# Designing a minibinder against gamma-glutamylcyclotransferase

The target is gamma-glutamylcyclotransferase from an Anaerolineales bacterium, possibly a single domain of it.

Target sequence: MAKETTLGMYPFFVYGTLLPGQPNAVLWQRCVERVEEAVLENGRLYSLGHFPMLIEAEGGAVKGVLLTVRAAAYKQVLVRFDWLEAGAYRRVLRRVLTENGRLAEAWTYVGWPEYVVGRPLIANGDWRNYT

Starting binder: SEELKRKQKEYKEILEKKLEIIKKEFEKAVKNVPEGDEEKIEELKELFSEPKDILKEIMKKIDESGDLRELEKAESKYLGI

This is the structural model for those sequences.
Amino acid sequence: MAKETTLGMYPFFVYGTLLPGQPNAVLWQRCVERVEEAVLENGRLYSLGHFPMLIEAEGGAVKGVLLTVRAAAYKQVLVRFDWLEAGAYRRVLRRVLTENGRLAEAWTYVGWPEYVVGRPLIANGDWRNYT
Amino acid sequence: SEELKRKQKEYKEILEKKLEIIKKEFEKAVKNVPEGDEEKIEELKELFSEPKDILKEIMKKIDESGDLRELEKAESKYLGI
């Protein structure tokens, strides 16, 4: 007897095209009850042109937002995010630190190191003002 | 140009991989539905049809791109997180 919805419902940490004001924010913006600034420790962010990729690495930090999705919309948002990442990222649970100091477990989409060979590092870990 | 066609092929291959993953995830979800629950099957079909339709429309726009600038516009949405 499974309670997968309750046990598997986690917020989403987003750091790229899903950020508020970014092209794919429409996929979640009417579905959330809370949006919080957050940081994922031990990650580095690379530019692939029009979107970034997070690679796990000691000593880095990635800035983004933590999205708490309403229960009624959770499956839809999960499917939307999973197909957006499909083929290039993997979805993992990672801890992020919100701006008020709270540590939260969140779905995070991480890439593969071979995809970022020769790509620019985003030194401050923040996609929003990268040029 | 050769660069345009090369990038069109590359981006379409990425989108085709996304479609295959969506198909696999749909099949996995259907496999977990209790026998005879037709209403749940229809719910899943509706849920997974949106990403399929979006990806097919993006592939059409990639094929219709006339230069690298148009191709980059088609790429910047729905190809990465």

All structures and binding outcomes here are computed predictions, and none has been tested by experiment.

## 1. E50T/P51M/E72Q/G80V

The reference, meaning the best design so far, begins as the starting binder. Its helix 2 pairs E50 with target R80 in a salt bridge and rests P51 on target W83. E72 in helix 3 has no steady contact, while the backbone of G80 in the tail hydrogen-bonds to target T17. Might this variant be expected to bind more poorly?

Yes, poorer binding is expected. It finds no reliable placement on the target. Losing the salt bridge may contribute, though the replacements cannot be judged separately.

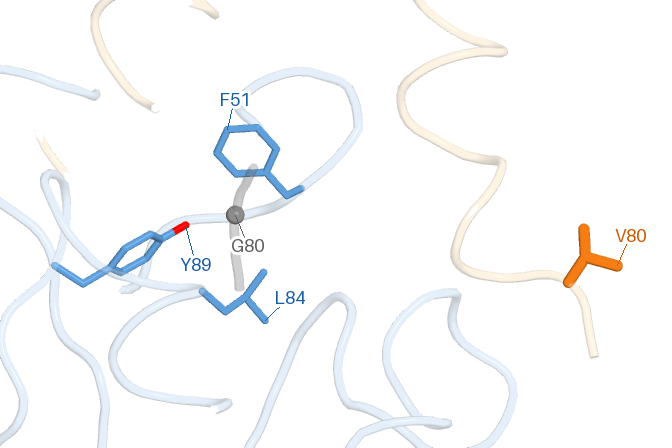
G80V near target F51, L84 and Y89, with the variant laid onto the reference pose (old side chain gray, new one orange, target residues blue). Here and below, any dashes link polar atoms that lie close in one sampled model; a bond that most other predictions lack is treated as absent in the text.

## 2. K18M/K40E/E50Q

K18 in binder helix 1 hydrogen-bonds to the backbone of target L84 and leans on target A86. In helix 2, K40 sits near the like-charged target K75, and E50 pairs with target R80. Are these replacements likely to make the binder stickier?

No, likely less sticky. The binding mode becomes uncertain. Methionine cannot donate lysine's hydrogen bond and glutamine lacks glutamate's charge, which may outweigh any relief of repulsion at position 40.

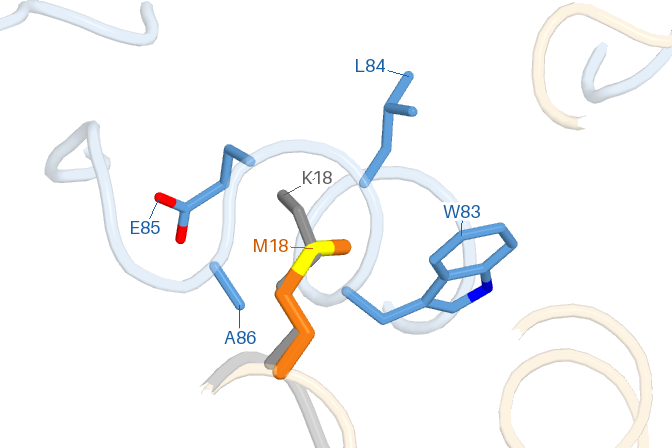
K18M beside target W83, L84, E85 and A86, with the variant laid onto the reference pose.

## 3. E72G

E72 in binder helix 3 has no lasting hold on the target. How does replacing it with glycine alter recognition?

Predicted recognition worsens, and no trustworthy pose emerges. The contacts do not explain this. Glycine can loosen a helix, and that may matter in this sequence context.

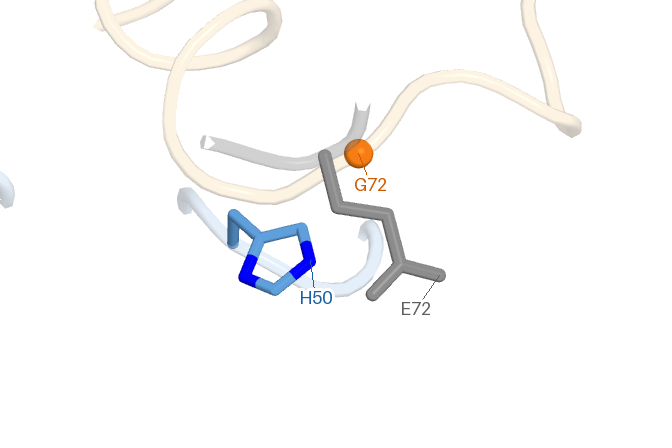
E72G near target H50.

## 4. E25K/A74L/I81G

Binder E25 in helix 1 and A74 in helix 3 make no steady contacts. The terminal I81 nestles among target Y15, L18, L84, E85, Y89 and Y109, and its backbone hydrogen-bonds to target T17. Does this variant cost us anything in binding?

No, it gains predicted binding and becomes the reference. K25 forms a salt bridge with target D82, despite the positive target R91 nearby, while L74 stays out of contact. G81 gives up the side-chain packing but keeps a backbone bond to target T17 and adds one to target E85. Elsewhere, binder P51 gains packing on target V79, K77 bonds through its backbone to target N24, and Y78 loses its packing on target N24, L27 and W83. The new polar links plausibly outweigh the losses, but no replacement can take sole credit.

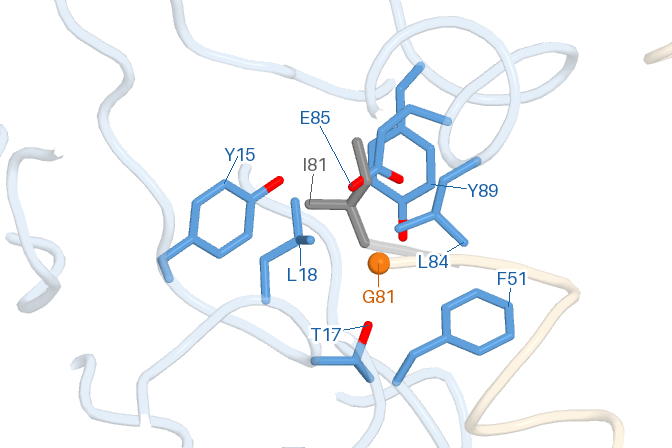
I81G among target Y15, T17, L18, F51, L84, E85 and Y89.

## 5. E75L

E75 in binder helix 3 lies against target H50. Might a leucine here be expected to weaken binding?

Yes, poorer binding is expected. L75 makes no steady contact, although binder L79 now packs on target F51. This spot beside a histidine may suit a polar side chain better than a branched hydrocarbon.

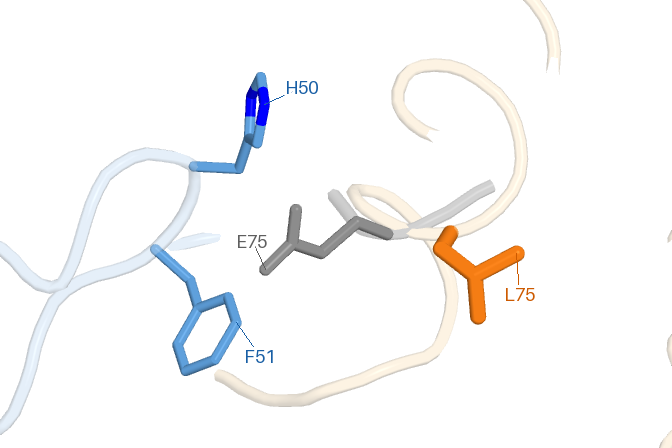
E75L near target H50 and F51.

## 6. L79P

L79, in the binder's tail, only grazes target F51 and L84. Is proline likely to make the binder stickier?

No, likely less sticky. P79 packs on target F51 and Y89 and hydrogen-bonds through its backbone to target T17. Binder G80 and G81 also gain backbone bonds, to target T17, E85 and Y15. However, binder K18 loses its bonds to the backbone of target W83 and A86, and E75 leaves target H50. A stiffer tail seems to settle locally at the expense of more valuable contacts.

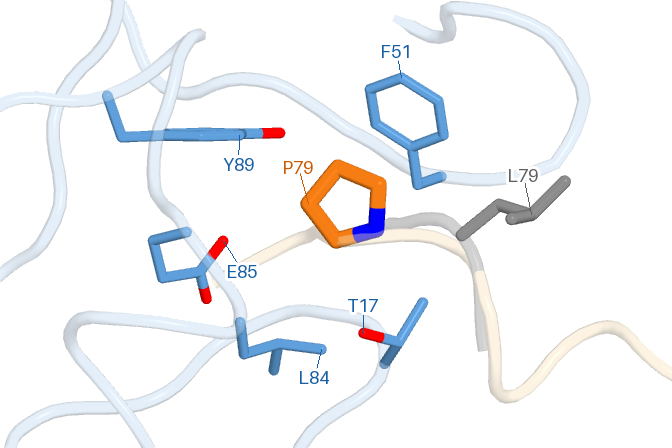
L79P near target T17, F51, L84, E85 and Y89, with the reference binder laid onto the new pose.

## 7. L47Y/F48I/E50D

Along binder helix 2, L47 lies against target K75, Q76 and V79, F48 covers target V79, and E50 pairs with target R80. How do these replacements alter recognition?

Predicted recognition worsens greatly, leaving no well-defined complex. Aspartate keeps the charge but has less reach, and the other two replacements reshape the surface facing target V79. Any of these could spoil the fit.

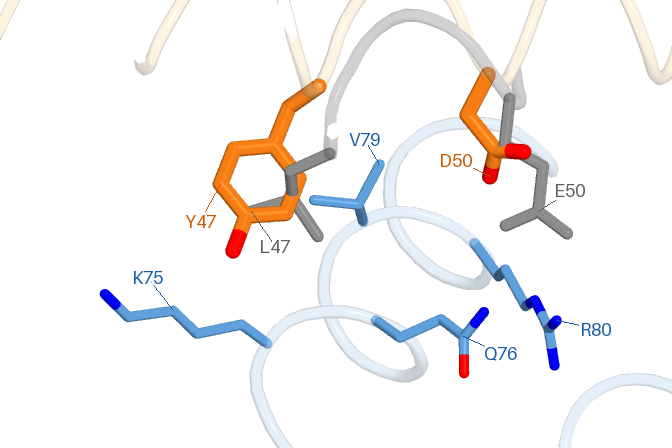
L47Y and E50D opposite target K75, Q76, V79 and R80.

## 8. K18R/K77R/Y78D

Binder K18 hydrogen-bonds to the backbone of target W83, L84 and A86. In helix 3, K77 rests on target P23 and bonds through its backbone to target N24, while Y78 brushes target W83 and L84. Does this variant cost any binding?

Yes, much predicted binding is lost, and the binder cannot be placed reliably. Arginine's broad, flat tip may fit poorly where lysine's compact amine meets the backbone oxygens. D78 also brings a charge toward hydrophobic residues.

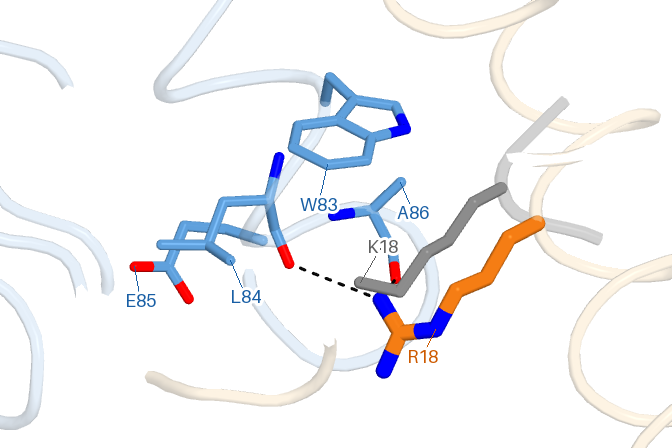
K18R beside target W83, L84, E85 and A86.

## 9. K25R/E43G/F48E

Binder K25 forms a salt bridge with target D82, close to target R91. In helix 2, E43 pairs with target K75 and F48 covers target V79. Might this variant be expected to bind more poorly?

Yes, far poorer binding is expected, with no convincing pose. Glycine removes a salt bridge and glutamate puts a charge against valine. Both are plausible causes, so the effect of K25R remains unknown.

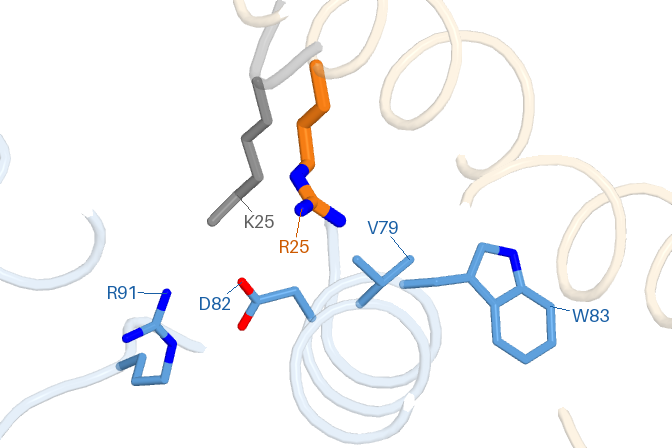
K25R near target V79, D82, W83 and R91.

## 10. F48Y

The ring of binder F48 sits on target V79. Is adding a hydroxyl likely to make the binder stickier?

Yes, likely stickier, and F48Y joins the reference. Y48 still packs on target V79 and shows no new hydrogen bond, so the contacts leave the gain unexplained. Tyrosine may preserve the aromatic fit while offering a more polar edge to water.

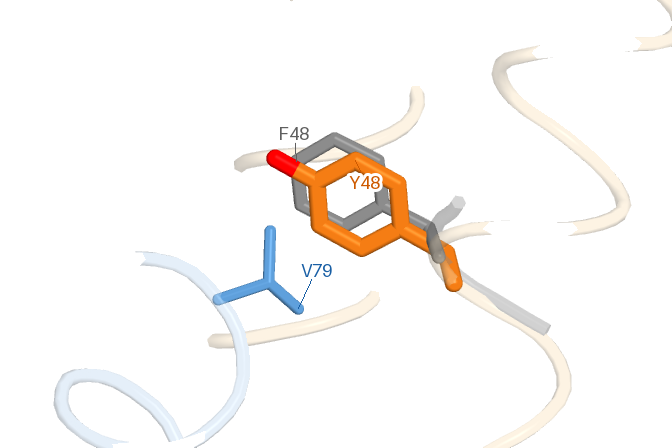
F48Y against target V79.

## 11. I21L/E50N

I21 in binder helix 1 touches target A86, and E50 pairs with target R80. How does this variant alter recognition?

Predicted recognition worsens sharply. L21 still touches target A86, but N50 has no steady partner. Binder P51 also comes away from target V79, and I54 and I58 from target W83. The salt bridge may hold helix 2 in position for this packing, although I21L could share the blame.

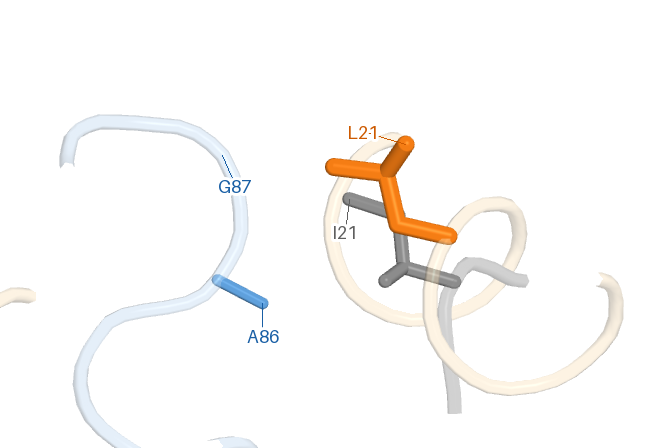
I21L beside target A86 and G87.

## 12. E43F/I54V/K77F

Binder E43 now only skims target K75. I54 in helix 2 packs on target W83, and K77 meets target P23 and N24. Do these replacements cost us any binding?

Yes, the predicted loss is large. Each new residue keeps its predecessor's contacts, so these do not explain the result. Valine may cover the tryptophan less fully, and the phenylalanines may leave hydrophobic surface exposed where charges used to be.

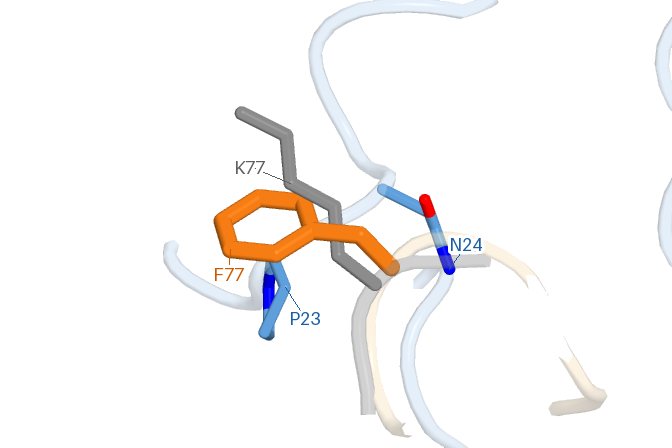
K77F beside target P23 and N24.

## 13. K18F/K40E/P51M/L55Q

Binder K18 bonds to the backbone of target W83, L84 and A86, and K40 lies near target K75. In helix 2, P51 packs on target V79 and W83, and L55 on target W83. Might this variant be expected to bind more poorly?

Yes, far poorer binding is expected, and its placement is uncertain. Phenylalanine cannot supply lysine's hydrogen bonds, while glutamine makes the cover over target W83 more polar. Either could mask a benefit from the charge reversal at position 40.

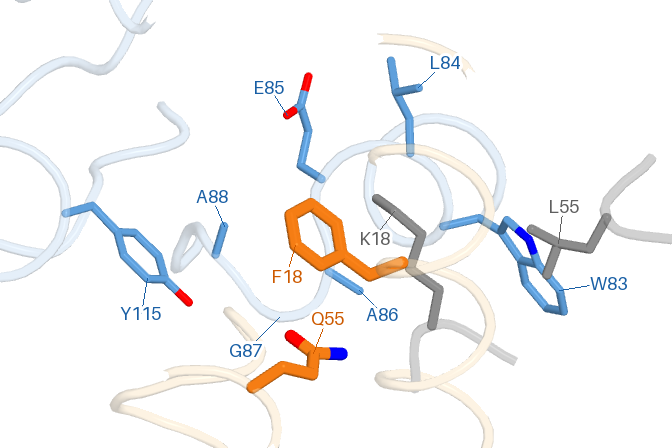
K18F and L55Q around target W83, L84, E85, A86 and Y115.

## 14. L15A/A29L/E72G/S76Q

L15 and A29 in binder helix 1 have no steady target contact. In helix 3, E72 grazes target H50, and S76 lightly touches target T17, P23, N24 and H50. Is this variant likely to be stickier?

Yes, likely stickier, and it becomes the reference. Q76 packs on target P23 and H50 and hydrogen-bonds to the backbone of H50. A15 and L29 remain out of contact, and G72 still only grazes the histidine. Binder I58, E75 and G80 lose contacts with target W83, H50 and T17, respectively.

Glutamine's longer reach is the most visible explanation, though it is not tested alone. E72G was unfavorable by itself in variant 3, so its effect may depend on context or be outweighed here.

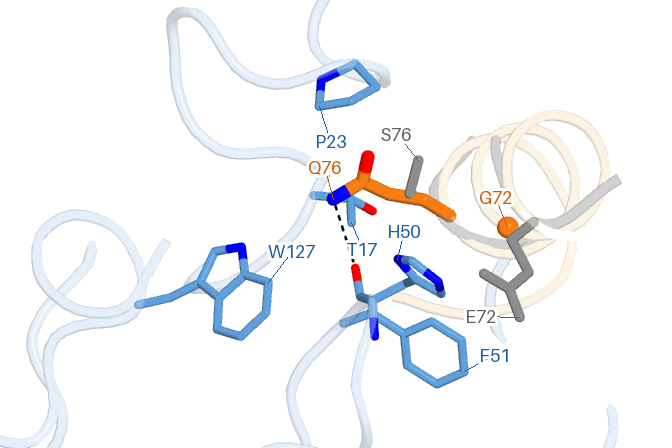
S76Q and E72G near target T17, P23, H50, F51 and W127.

## 15. K18R/E50W/Y78L

Binder K18 bonds to the backbone of target W83, L84 and A86, E50 pairs with target R80, and Y78 brushes target W83 and L84. How do these replacements alter recognition?

Predicted recognition becomes much worse, with no dependable pose. Tryptophan cannot form the salt bridge, and arginine may again be a poor match for the backbone site. The share due to Y78L is unknown.

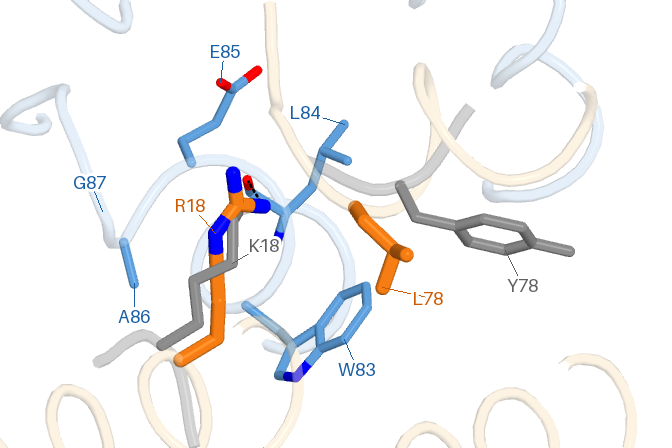
K18R and Y78L near target W83, L84, E85, A86 and G87.

## 16. K45E

K45 in binder helix 2 makes no steady contact with the target. Does reversing its charge cost any binding?

No, it gains predicted binding, and K45E is carried forward. E45 has no steady partner either, so any explanation is indirect. It may stabilize the binder or better complement target K75 and R80 from a distance.

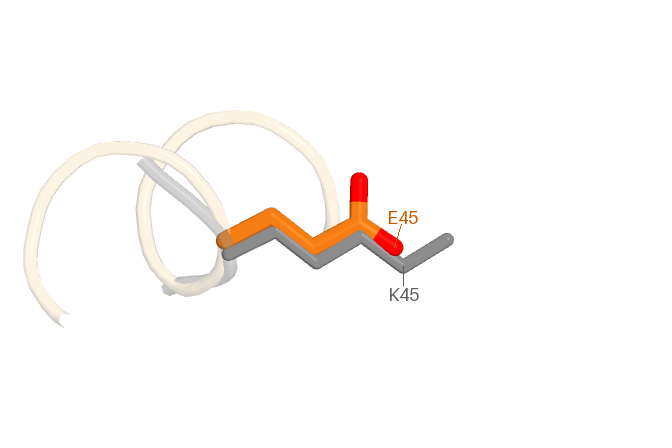
K45E, with no target residue close enough to be drawn.

## 17. K17R/Y48F/Q76P/K77G

K17 in binder helix 1 has no steady contact, and Y48 covers target V79. Q76 packs on target P23 and H50 and bonds to the latter's backbone, while K77 packs on target P23 and hydrogen-bonds to P23 and N24. Might this variant be expected to bind more poorly?

Yes, far poorer binding is expected, and no clear binding mode remains. Adjacent proline and glycine probably disrupt helix 3 as well as removing side chains that grip the target. Y48F also undoes an earlier gain.

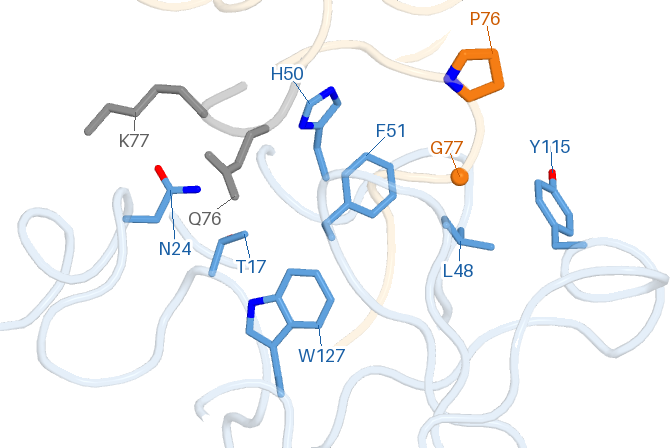
Q76P and K77G near target T17, N24, H50, F51 and W127, with the variant laid onto the reference pose.

## 18. K40R

Binder K40 sits close to the positively charged target K75. Is arginine likely to make the binder stickier?

No, binding is likely about the same, and the reference keeps K40. R40 leaves a positive charge beside the same lysine, so any repulsion probably persists.

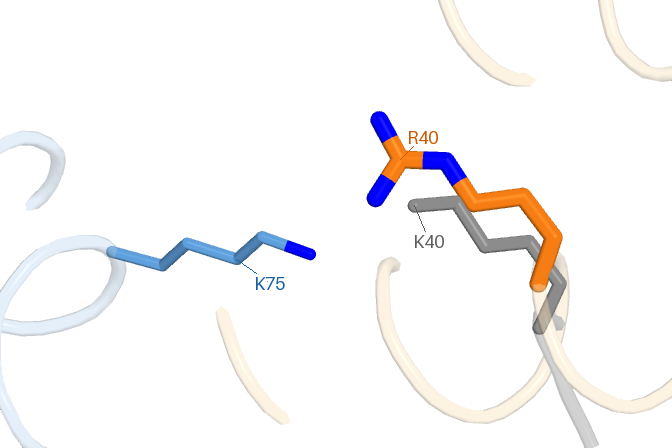
K40R near target K75.

## 19. E13K/I22V

In binder helix 1, E13 has no steady contact and I22 packs on target W83. How does this variant alter recognition?

Predicted recognition improves, and both replacements are kept. K13 stays out of contact and V22 still packs on target W83, so the contacts offer no clear reason. The smaller valine may fit more comfortably, or the charge reversal may help indirectly.

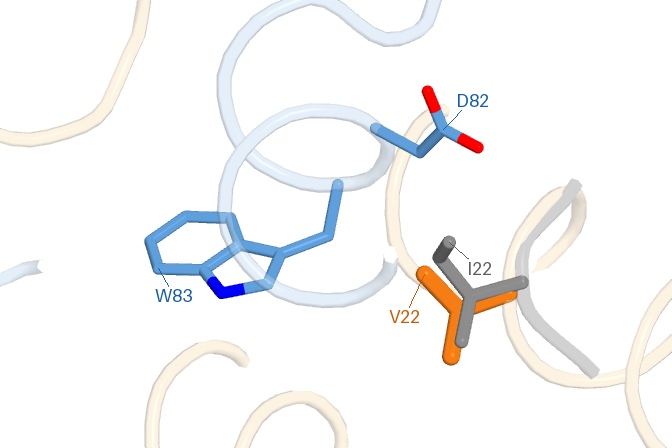
I22V beside target D82 and W83.

## The best design

Variant 19 is the best overall, with a confidently modelled interface and far better predicted binding than the start. It carries E13K/L15A/I22V/E25K/A29L/K45E/F48Y/E72G/A74L/S76Q/I81G.

Final binder: SEELKRKQKEYKKIAEKKLEIVKKKFEKLVKNVPEGDEEKIEELEELYSEPKDILKEIMKKIDESGDLRELGKLEQKYLGG

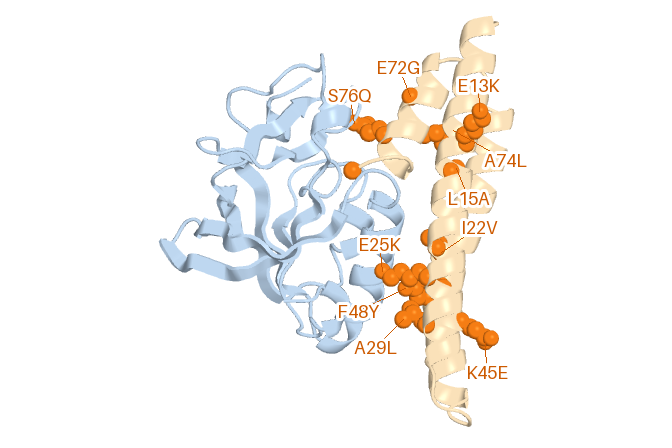
The final complex, with the target pale blue, the binder pale orange and side chains that differ from the start as orange spheres.

## What this target wants from a binder

The predictions favor hydrophobic cover over the target helix bearing V79 and W83. Binder V22, P51, I54 and L55 surround the tryptophan, and L47 lies against target K75 and Q76. An aromatic ring at binder position 48 suits target V79, with tyrosine preferred to phenylalanine.

Around that patch, they favor well-placed charges: binder E50 for target R80, K25 for target D82, and E43 for target K75. Binder K18 supplies an amine to the backbone of target W83, L84 and A86, with I21 packing on A86. Every variant that replaces K18 or E50 fares worse, though each also carries other replacements.

At the target's loops, the favored design uses polar side chains and backbone bonds. Binder Q76 reaches target P23 and H50, K77 bonds to target P23 and N24, and the terminal G81 bonds to target T17 and E85. Glutamate is preferred to leucine at binder position 75, and it ends up against target F51.

The predictions argue against removing the salt bridges, putting polar or charged residues into the hydrophobic patch, and placing proline at binder position 79 or, less certainly, 76. Extra local contacts can come with weaker predicted binding, while a replacement away from the interface, such as K45E, can improve it.